# Redesigning a minibinder against an AAA+ ATPase domain-containing protein

The target is an AAA+ ATPase domain-containing protein from Pipidae.

Target sequence: MADLLVRAVRIMVGSEDLEPSDPPDNPVLLLGPHGSGKSSLLFRAALMAAEEGTGPVVFLSREPLQRLPGGGEKTRDPQLLKRIRFLYPSSLKELLRLISSIHLSSPSPSLIVLDGLERYLIHTCDAADGALVSGLLLDSAAQLHCSLIVSAVLPSEGADGAFLAVERYFPTQCQLFSEGTTEQEKGTYTIHFPPYLTLSVSLNNKPGV

Starting binder, a 66-residue minibinder: MLEVEFRGKTYYLDPDDEDEAEVYDDDDGGYLYVFEVDDEDDPDRKINFLFHKDDNGFELLNIFVV

Structure prediction before any mutation:
């Protein structure tokens, strides 16, 4: 959900003047390099959805969620964490099986998050695999009337066919990238999410996130 | 004794030992139990097992690493 991401950024920035612009409830692809704070942003969005939503959050990732440094009391609140179902499929096949069965969950989720889609496409991927996982995610979210946010790191050496297929399935994209190369800007990223927001943030005080 | 499998390992958690679990009231009824266990694959992290307990017993809700 685009609104969830905008509001999660507002919390991380400390109540910037980011008036909601009525963002659509479209599926979102969150793009950025490794260490750009994608996982932290997704986790904050999941906590907000857990607090506000009418159903649980399904949080899919290959590796365990990274903790938020100095993240406040809500990041450890069991009343919120009980509403987030963390699932750790170890392969594309397991991921697809889990996505296919989400509709059997009771209660139905209000948000589906997939952190690090590229982690499932790095071995034998082709355009069919990227299209299959993207299409299944979109179909599942539409069938369940729930929000969908997917994050990925794209290859730096031109786009792979699988990753190109993924990008084409998500017209609503949020990008995290470094503003520049100066030492003053190190660890600072731009969040580019038109037309909703564009701003520079420090997503943590430590190297690598 | 509760038995949970995670990432190919089996964990045994004792809900009757209140020193090993943090217990909270659940706003939706019953109780929440949080068991925190050292992650042998990453010494800077802990594995957390979150259960709901009510008259029907324990239900695993969540496993997360922090």
């Amino acid at each position: 959900m685009a609104d969830l991401l905008v509001r999660a950024v507002r919390i991380m920035v400390g109540s910037e003047d980011l008036e909601p612009s009525d963002p659509p409830d479209n599926p979102v692809l969150l793009l950025g390099p490794h260490g750009s704070g994608k996982s932290s942003l997704l986790f904050r969005a999941a906590l907000m959805a857990a607090e506000e939503g009418t159903g649980p959050v399904v949080f899919l990732s290959r590796e365990p969620l990274q903790r938020l440094p100095g993240g406040g009391e809500k990041t450890r609140d069991p009343q919120l964490l009980k509403r987030i179902r963390f699932l750790y499929p170890s392969s594309l096949k397991e991921l697809l099986r889990l996505i296919s069965s989400i509709h059997l969950s009771s209660p139905s989720p209000s948000l589906i998050v997939l952190d690090g889609l590229e982690r499932y496409l790095i071995h034998t991927c082709d355009a069919a695999d990227g299209a299959l996982v993207s299409g299944l995610l979109l179909d599942s979210a539409a069938q369940l009337h729930c929000s969908l946010i997917v994050s990925a790191v794209l290859p730096s050496e031109g786009a792979d066919g699988a990753f190109l297929a993924v990008e084409r399935y998500f017209p609503t994209q949020c990008q995290l990238f470094s503003e520049g190369t100066t030492e003053q800007e190190k660890g600072t990223y731009t969040i580019h999410f038109p037309p909703y927001l564009t701003l520079s943030v420090s997503l943590n005080n430590k190297p690598g996130v | 004794m509760l038995e949970v499998e995670f990432r190919g390992k089996t964990y045994y958690l004792d809900p009757d030992d209140e020193d090993e679990a943090e217990v909270y009231d659940d706003d939706d009824g019953g109780y929440l139990y949080v068991f925190e266990v050292d992650d042998e694959d990453d010494p800077d992290r802990k594995i957390n097992f979150l259960f709901h307990k009510d008259d029907n017993g324990f239900e695993l809700l969540n496993i997360f690493v922090v």

Everything below, structures and effects on binding alike, comes from a structural model and has not been measured; read it as likely but unverified.

## Strand 6 against Leu81 and Phe86

Phe64 to Leu is assessed first, and the binder is predicted to outperform the starting design. Residue 64 is on strand 6, where the phenylalanine lies against the target's Leu81 and Phe86. The leucine keeps both neighbors and also reaches the target's Leu68. A smaller, still greasy side chain probably suits this hydrophobic patch better. The variant becomes the incumbent, with Leu64 carried forward.

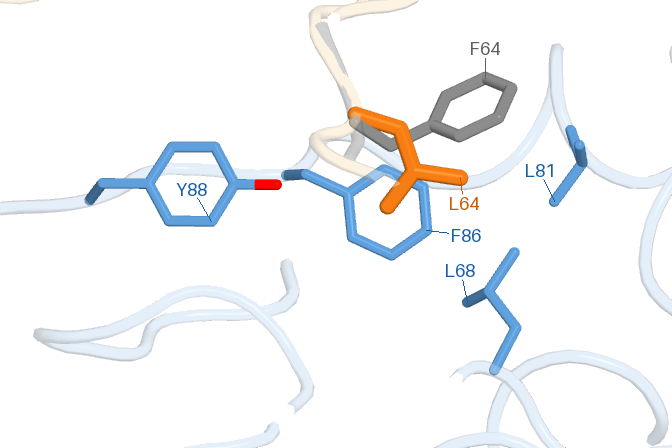
Close-up of the binder's Phe64 to Leu, with the old side chain in gray, the new one in orange and the target's Leu68, Leu81, Phe86 and Tyr88 in blue. These views use one predicted model apiece and draw its polar contacts as dashes; the text follows the consensus of the predictions, so the two can differ.

When Leu61 to Phe and Leu64 to Lys are introduced together into the incumbent, predicted binding is weakened. Both residues are on strand 6. Phe61 still rests on the target's Lys82, as Leu61 does, but Lys64 keeps only Phe86 and gives up Leu68 and Leu81. A charged amine is a poor match for those leucines, which may be part of the reason, though the pair doesn't separate the two mutations. The incumbent keeps both leucines.

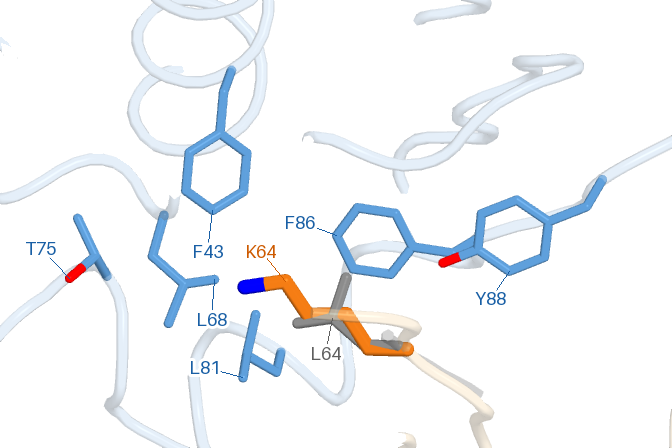
Close-up of the binder's Leu64 to Lys, with the target's Phe43, Leu68, Thr75, Leu81, Phe86 and Tyr88.

## The loop at Asp27 and the start of the chain

Applied to the incumbent, Asp27 to Pro is predicted to disfavor binding. Asp27 is in the loop after strand 3, where its backbone hydrogen-bonds to the target's Gln79 and its side chain lies against the same residue. Pro27 still touches Gln79, but the hydrogen bond is gone. Proline has no backbone N–H and a restricted backbone, so it is likely to fit badly here. Asp27 stays.

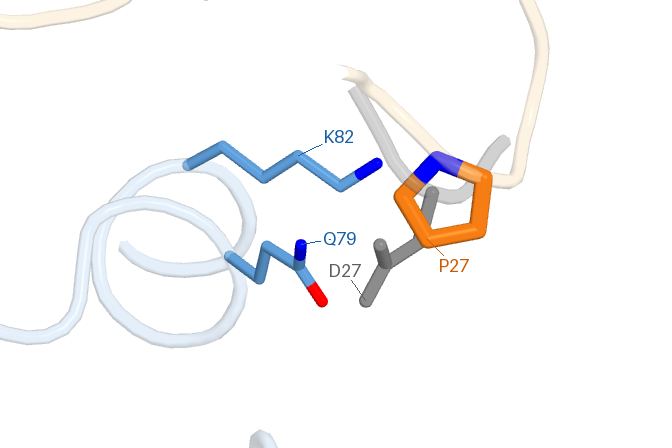
Close-up of the binder's Asp27 to Pro, with the target's Gln79 and Lys82.

Arg7 to Tyr is evaluated next, and the predicted call is neutral. In the incumbent, Arg7, in a loop near the start of the chain, only grazes the target's Pro64. Tyr7 is in closer contact: its side chain hydrogen-bonds to the backbone of Arg62 and stacks up against Tyr88, both on the target. These additions bring no predicted gain, and the contacts don't show why. The incumbent keeps Arg7.

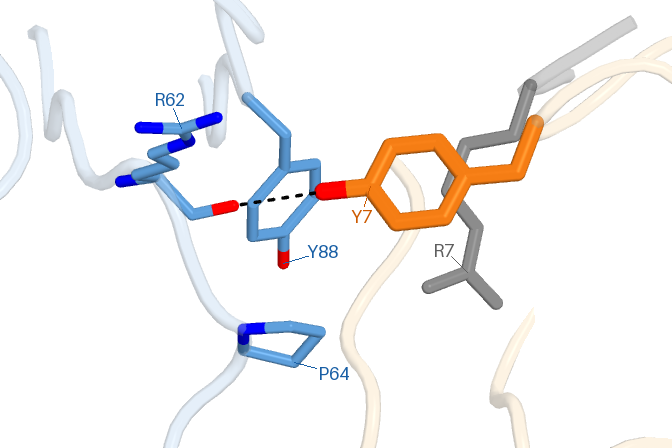
Close-up of the binder's Arg7 to Tyr, with the target's Arg62, Pro64 and Tyr88.

## Asn62 and Ile63 on strand 6

For Asn62 to Tyr, predicted binding is lower. The side chain of Asn62 hydrogen-bonds to the target backbone at Leu81 and Ile84, and it also rests against Phe86. With Tyr62 the model no longer places the binder with confidence, so there are no new contacts to read. Tyrosine is much bulkier and lacks the amide group, so it probably can't stand in for asparagine. Asn62 stays.

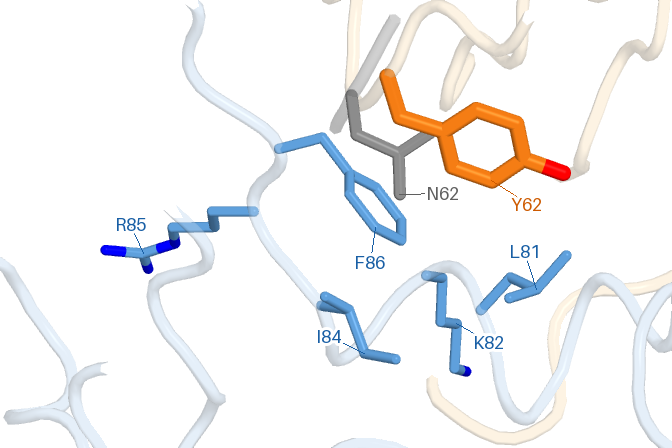
Close-up of the binder's Asn62 to Tyr, with the target's Leu81, Lys82, Ile84, Arg85 and Phe86.

Assessed with Ile63 to His, the binder is predicted to perform like the incumbent. Ile63 meets the target through its backbone, which hydrogen-bonds to Tyr88. His63 keeps that bond and adds side-chain contact with Tyr88, while the binder's Arg7 gains a salt bridge with the target's Glu63. Since the backbone does the work in both versions, a change of side chain may matter little here. The variant is not carried forward.

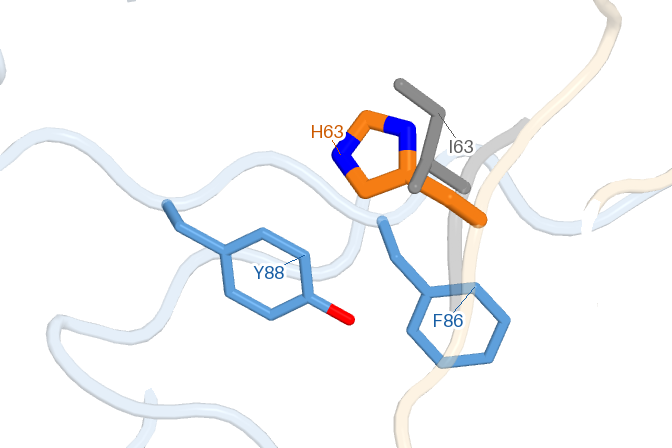
Close-up of the binder's Ile63 to His, with the target's Phe86 and Tyr88.

## Leu32 on strand 4, with Asn62 and Asp27

When Leu32 to Phe and Asn62 to Trp are introduced together, predicted binding is greatly weakened. Leu32, on strand 4, covers the target's Pro78, Gln79 and Lys82, while Asn62 makes the backbone hydrogen bonds already described. The model finds no reliable placement for this variant. Two larger aromatic side chains may simply not fit, but nothing here says which one does the harm. The incumbent is unchanged.

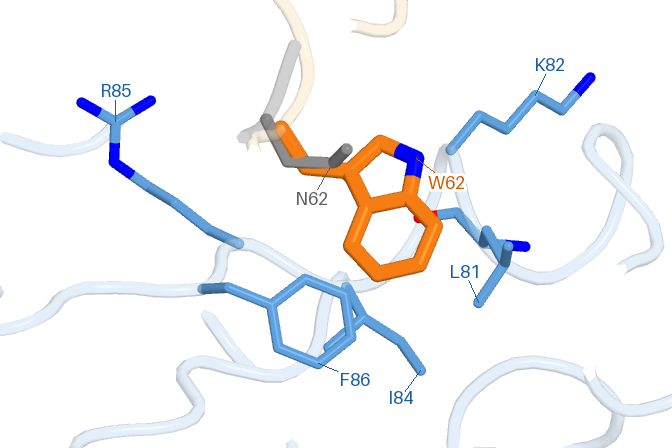
Close-up of the binder's Asn62 to Trp, with the variant laid onto the earlier design's pose and the target's Leu81, Lys82, Ile84, Arg85 and Phe86.

Applied alone to the incumbent, Leu32 to Glu is predicted to disfavor binding strongly. Once more the binder loses its dependable placement, and with it Leu32's contacts with Pro78, Gln79 and Lys82. Lys82 might be expected to welcome an acid, but a charged side chain is a poor replacement for leucine against Pro78, which is the likelier problem. Leu32 stays.

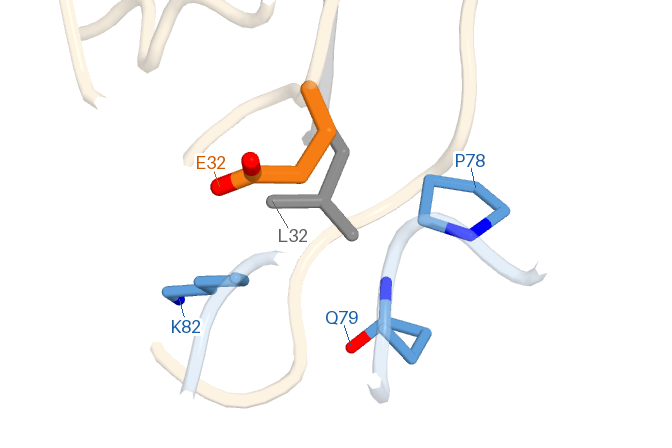
Close-up of the binder's Leu32 to Glu, with the target's Pro78, Gln79 and Lys82.

Asp27 to Asn and Asn62 to Leu are evaluated together, and the predicted call is unfavorable. The modelled pose is again too uncertain to interpret. Leu62 cannot form the side-chain hydrogen bonds that Asn62 makes to the backbone of Leu81 and Ile84, a plausible source of the loss. Asn27 may contribute too, and the pair leaves its share open. Both original residues remain.

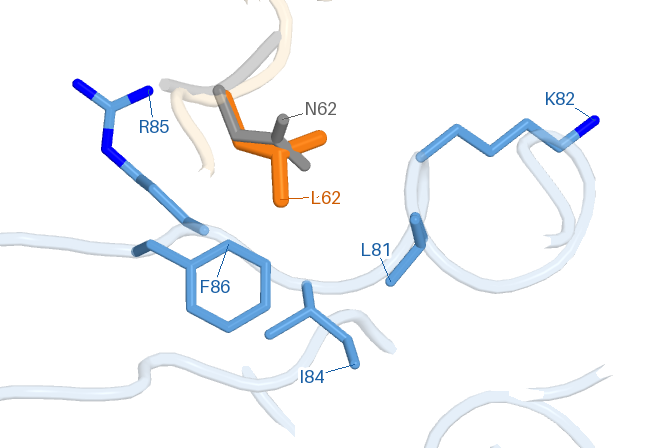
Close-up of the binder's Asn62 to Leu, with the variant laid onto the earlier design's pose and the target's Leu81, Lys82, Ile84, Arg85 and Phe86.

## The end of the chain and strand 3

For Val66 to Gln, predicted binding is higher. Val66 is the binder's final residue, at the end of strand 6, and it touches the target's Leu68. Gln66 shifts to Leu65 instead. Next to it, Val65 gains a backbone-to-backbone hydrogen bond with the target's Leu65, which may account for some of the improvement. Leu64 trades Leu68 for Leu65, and Arg45 now lies against Pro64. The variant becomes the incumbent, carrying Leu64 and Gln66.

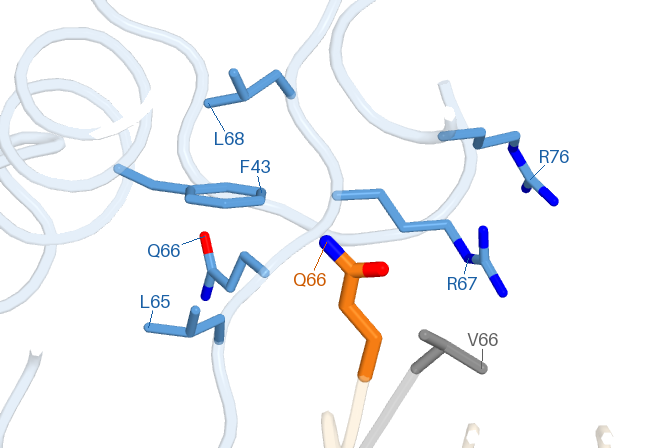
Close-up of the binder's Val66 to Gln, with the target's Phe43, Leu65, Gln66, Arg67, Leu68 and Arg76.

Assessed with Asp25 to Glu, the binder is predicted to underperform the incumbent. Asp25 is on strand 3 and reaches the target through a backbone hydrogen bond to Gln79. Glu25 has the same charge, a slightly longer side chain and the same hydrogen bond. The only listed loss is distant, where the binder's Gln66 lets go of Leu65. The contacts don't really explain the result. Asp25 stays.

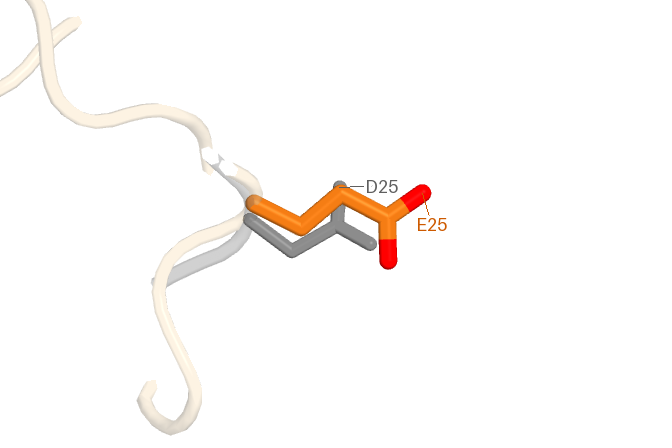
Close-up of the binder's Asp25 to Glu, with no target residue close enough to be drawn.

## Strand 6 again, with Leu50 on strand 5

When Leu61 to Pro is introduced into the incumbent, predicted binding is greatly weakened. Leu61 rests on the target's Lys82, and Pro61 has no lasting contact with the target. Its neighbor Asn62 also loses Phe86, although Asp26 picks up contact with Lys82. Proline is a poor fit within a β-strand, so the damage probably extends beyond one side chain. Leu61 stays.

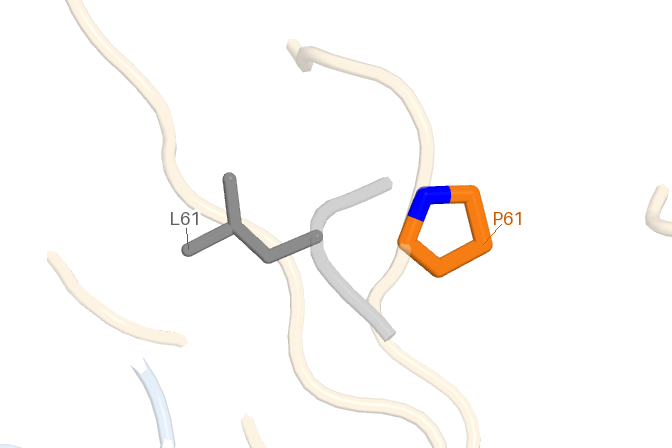
Close-up of the binder's Leu61 to Pro, with the old binder laid onto the new pose and no target residue close enough to be drawn.

Applied together, Leu61 to Tyr and Ile63 to Val are predicted to disfavor binding. Tyr61 keeps Lys82 and adds a side-chain hydrogen bond to the backbone of Pro78, while Val63 preserves the backbone bond to Tyr88. Elsewhere, Asp26 and Val34 gain contacts, but Asp25 loses its backbone hydrogen bond to Gln79, Arg45 leaves Pro64 and Leu50 leaves Lys82. Those losses may outweigh the gains, and the pair doesn't show which mutation causes them. Neither is kept.

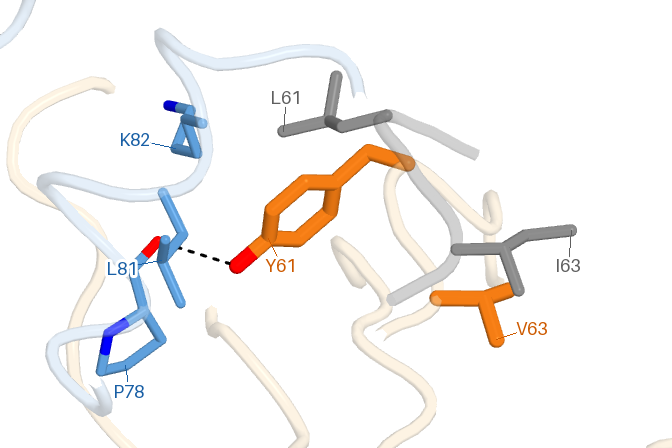
Close-up of the binder's Leu61 to Tyr and Ile63 to Val, with the target's Pro78, Leu81 and Lys82.

Leu50 to Phe and Asn62 to Asp are evaluated together, and the predicted call is strongly unfavorable. Leu50, on strand 5, covers the target's Leu81 and Lys82. The model can't settle on a pose for this variant. Asp62 has a negative charge where asparagine has a neutral amide, which may upset the hydrogen bonding to the target backbone, but Phe50 could be equally to blame. The incumbent keeps Leu50 and Asn62.

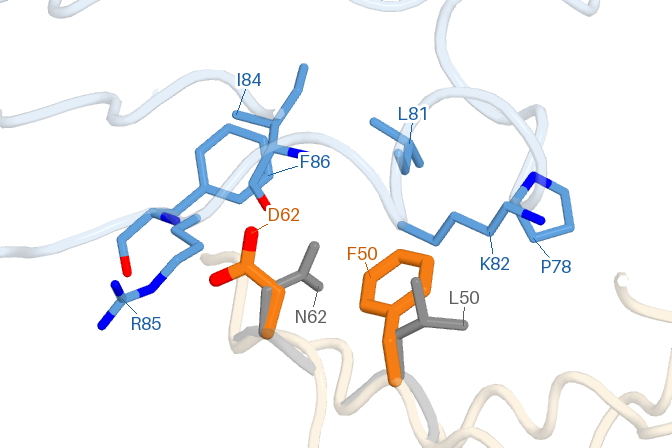
Close-up of the binder's Asn62 to Asp and Leu50 to Phe, with the variant laid onto the earlier design's pose and the target's Pro78, Leu81, Lys82, Ile84, Arg85 and Phe86.

For Ile63 to Glu, predicted binding is higher. The backbone hydrogen bond to Tyr88 survives, and the new side chain makes no listed contact of its own. What appears is a salt bridge between the binder's Glu36, on strand 4, and the target's Arg67, while Leu64 loses Leu65. The added salt bridge may help, though how residue 63 brings it about isn't clear. The variant becomes the incumbent, now with Glu63.

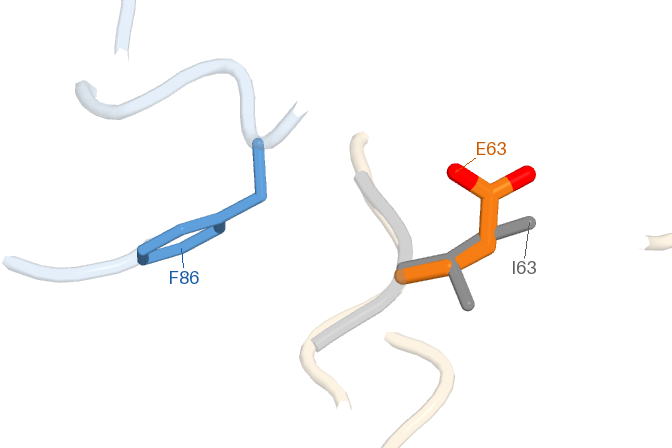
Close-up of the binder's Ile63 to Glu, with the target's Phe86.

## Arg45, Leu50, Asp25 and Arg7

Assessed with Arg45 to Ser and Leu50 to Met together, the binder is predicted to outperform the incumbent. Arg45, in a loop, lies against the target's Pro64, and Ser45 hardly reaches it. Met50 holds on to Leu81 and Lys82 and adds Pro78, perhaps because its longer, flexible, apolar side chain can cover more. Leu64 regains Leu65 and Asp26 now rests on Lys82, while Leu32 gives up Gln79. The gain belongs to the pair, since neither mutation is seen alone. Both are carried forward in the new incumbent.

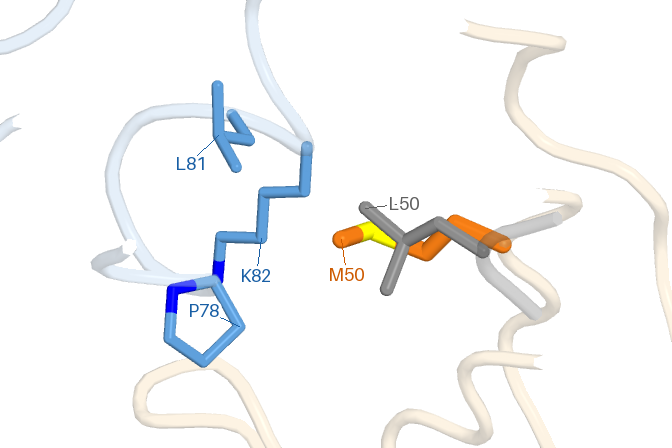
Close-up of the binder's Leu50 to Met, with the target's Pro78, Leu81 and Lys82.

When Asp25 to Phe and Leu64 to Arg are introduced together, predicted binding is greatly weakened, and the model offers no trustworthy pose. In the incumbent, Leu64 sits against the target's Leu65 and Phe86, a greasy setting where a charged arginine is likely to be unwelcome. Phe25 may do harm as well, and the two can't be separated. Asp25 and Leu64 stay.

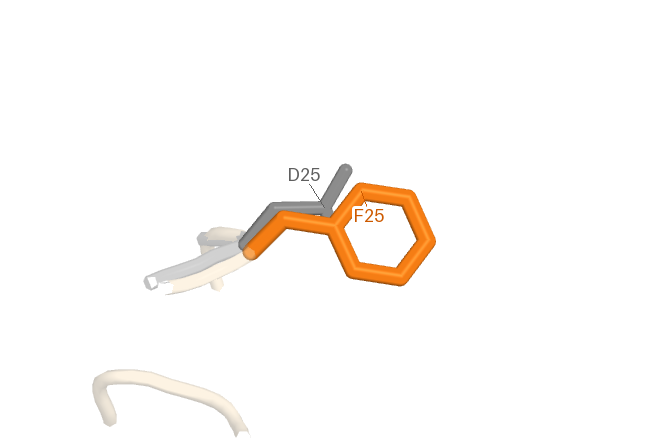
Close-up of the binder's Asp25 to Phe, with the variant laid onto the earlier design's pose and no target residue close enough to be drawn.

Applied to the incumbent, Arg7 to Ala is predicted to disfavor binding strongly. By this stage Arg7 lies against the target's Tyr88, and Ala7 has no stable contact with the target. Gln66 also loses Leu65 and Arg67. Alanine is probably too short to cover Tyr88, whereas the earlier tyrosine, which could reach it, is predicted to be neutral. Arg7 stays.

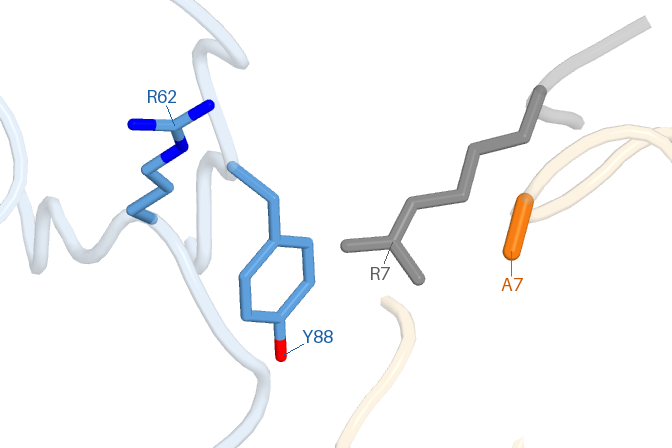
Close-up of the binder's Arg7 to Ala, with the target's Arg62 and Tyr88.

## The best design

The best design is the incumbent with Leu64, Gln66, Glu63, Ser45 and Met50, and it is predicted to bind far better than the starting one.

Final binder sequence: MLEVEFRGKTYYLDPDDEDEAEVYDDDDGGYLYVFEVDDEDDPDSKINFMFHKDDNGFELLNELVQ

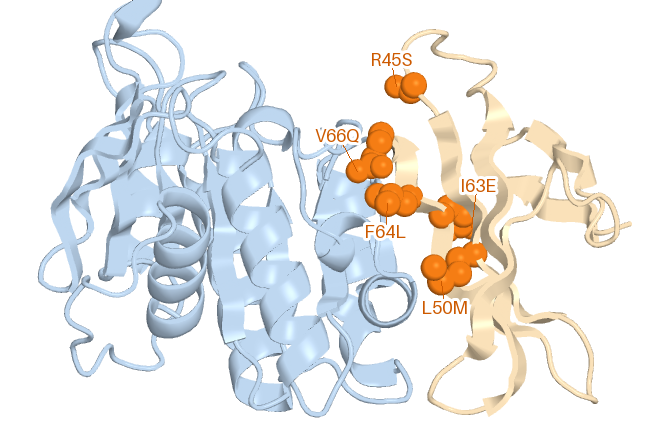
The whole final complex, with the target in pale blue, the binder in pale orange and the side chains that differ from the start as orange spheres.

## What this target wants from a binder

The predictions favor a binder whose strand 6 runs along the target from Leu65 to Tyr88. Position 62 calls for asparagine, whose side chain bonds to the target backbone at Leu81 and Ile84. Tyrosine alone is unfavorable there, and tryptophan, leucine and aspartate all appear in losing pairs. Position 64 favors leucine over phenylalanine, and lysine and arginine are best avoided, though each was seen only alongside another mutation. Leucine also looks best at 61: proline is strongly disfavored, while phenylalanine and tyrosine fare poorly in pairs.

At 63 the backbone bond to Tyr88 persists through every side chain modelled. Glutamate is favored, histidine is neutral, and valine is seen only in an unfavorable pair. Glutamine is preferred to valine at 66.

Around Pro78 and Lys82, the predictions favor apolar side chains at 32 and 50. Leucine suits 32, where glutamate is strongly disfavored and phenylalanine is doubtful. Methionine at 50 belongs to a favorable pair, phenylalanine to a very unfavorable one. Asp26 and Asp28 form salt bridges with Lys82 and are sensible to keep, though neither was varied.

Aspartate is the safer choice at 25 and 27, where both residues hydrogen-bond to Gln79 through their backbones. Even glutamate is unfavorable at 25, for reasons the contacts don't reveal, and proline is unfavorable at 27. Position 7 needs a side chain long enough to reach Tyr88: arginine and tyrosine are predicted to be equivalent, and alanine is much worse.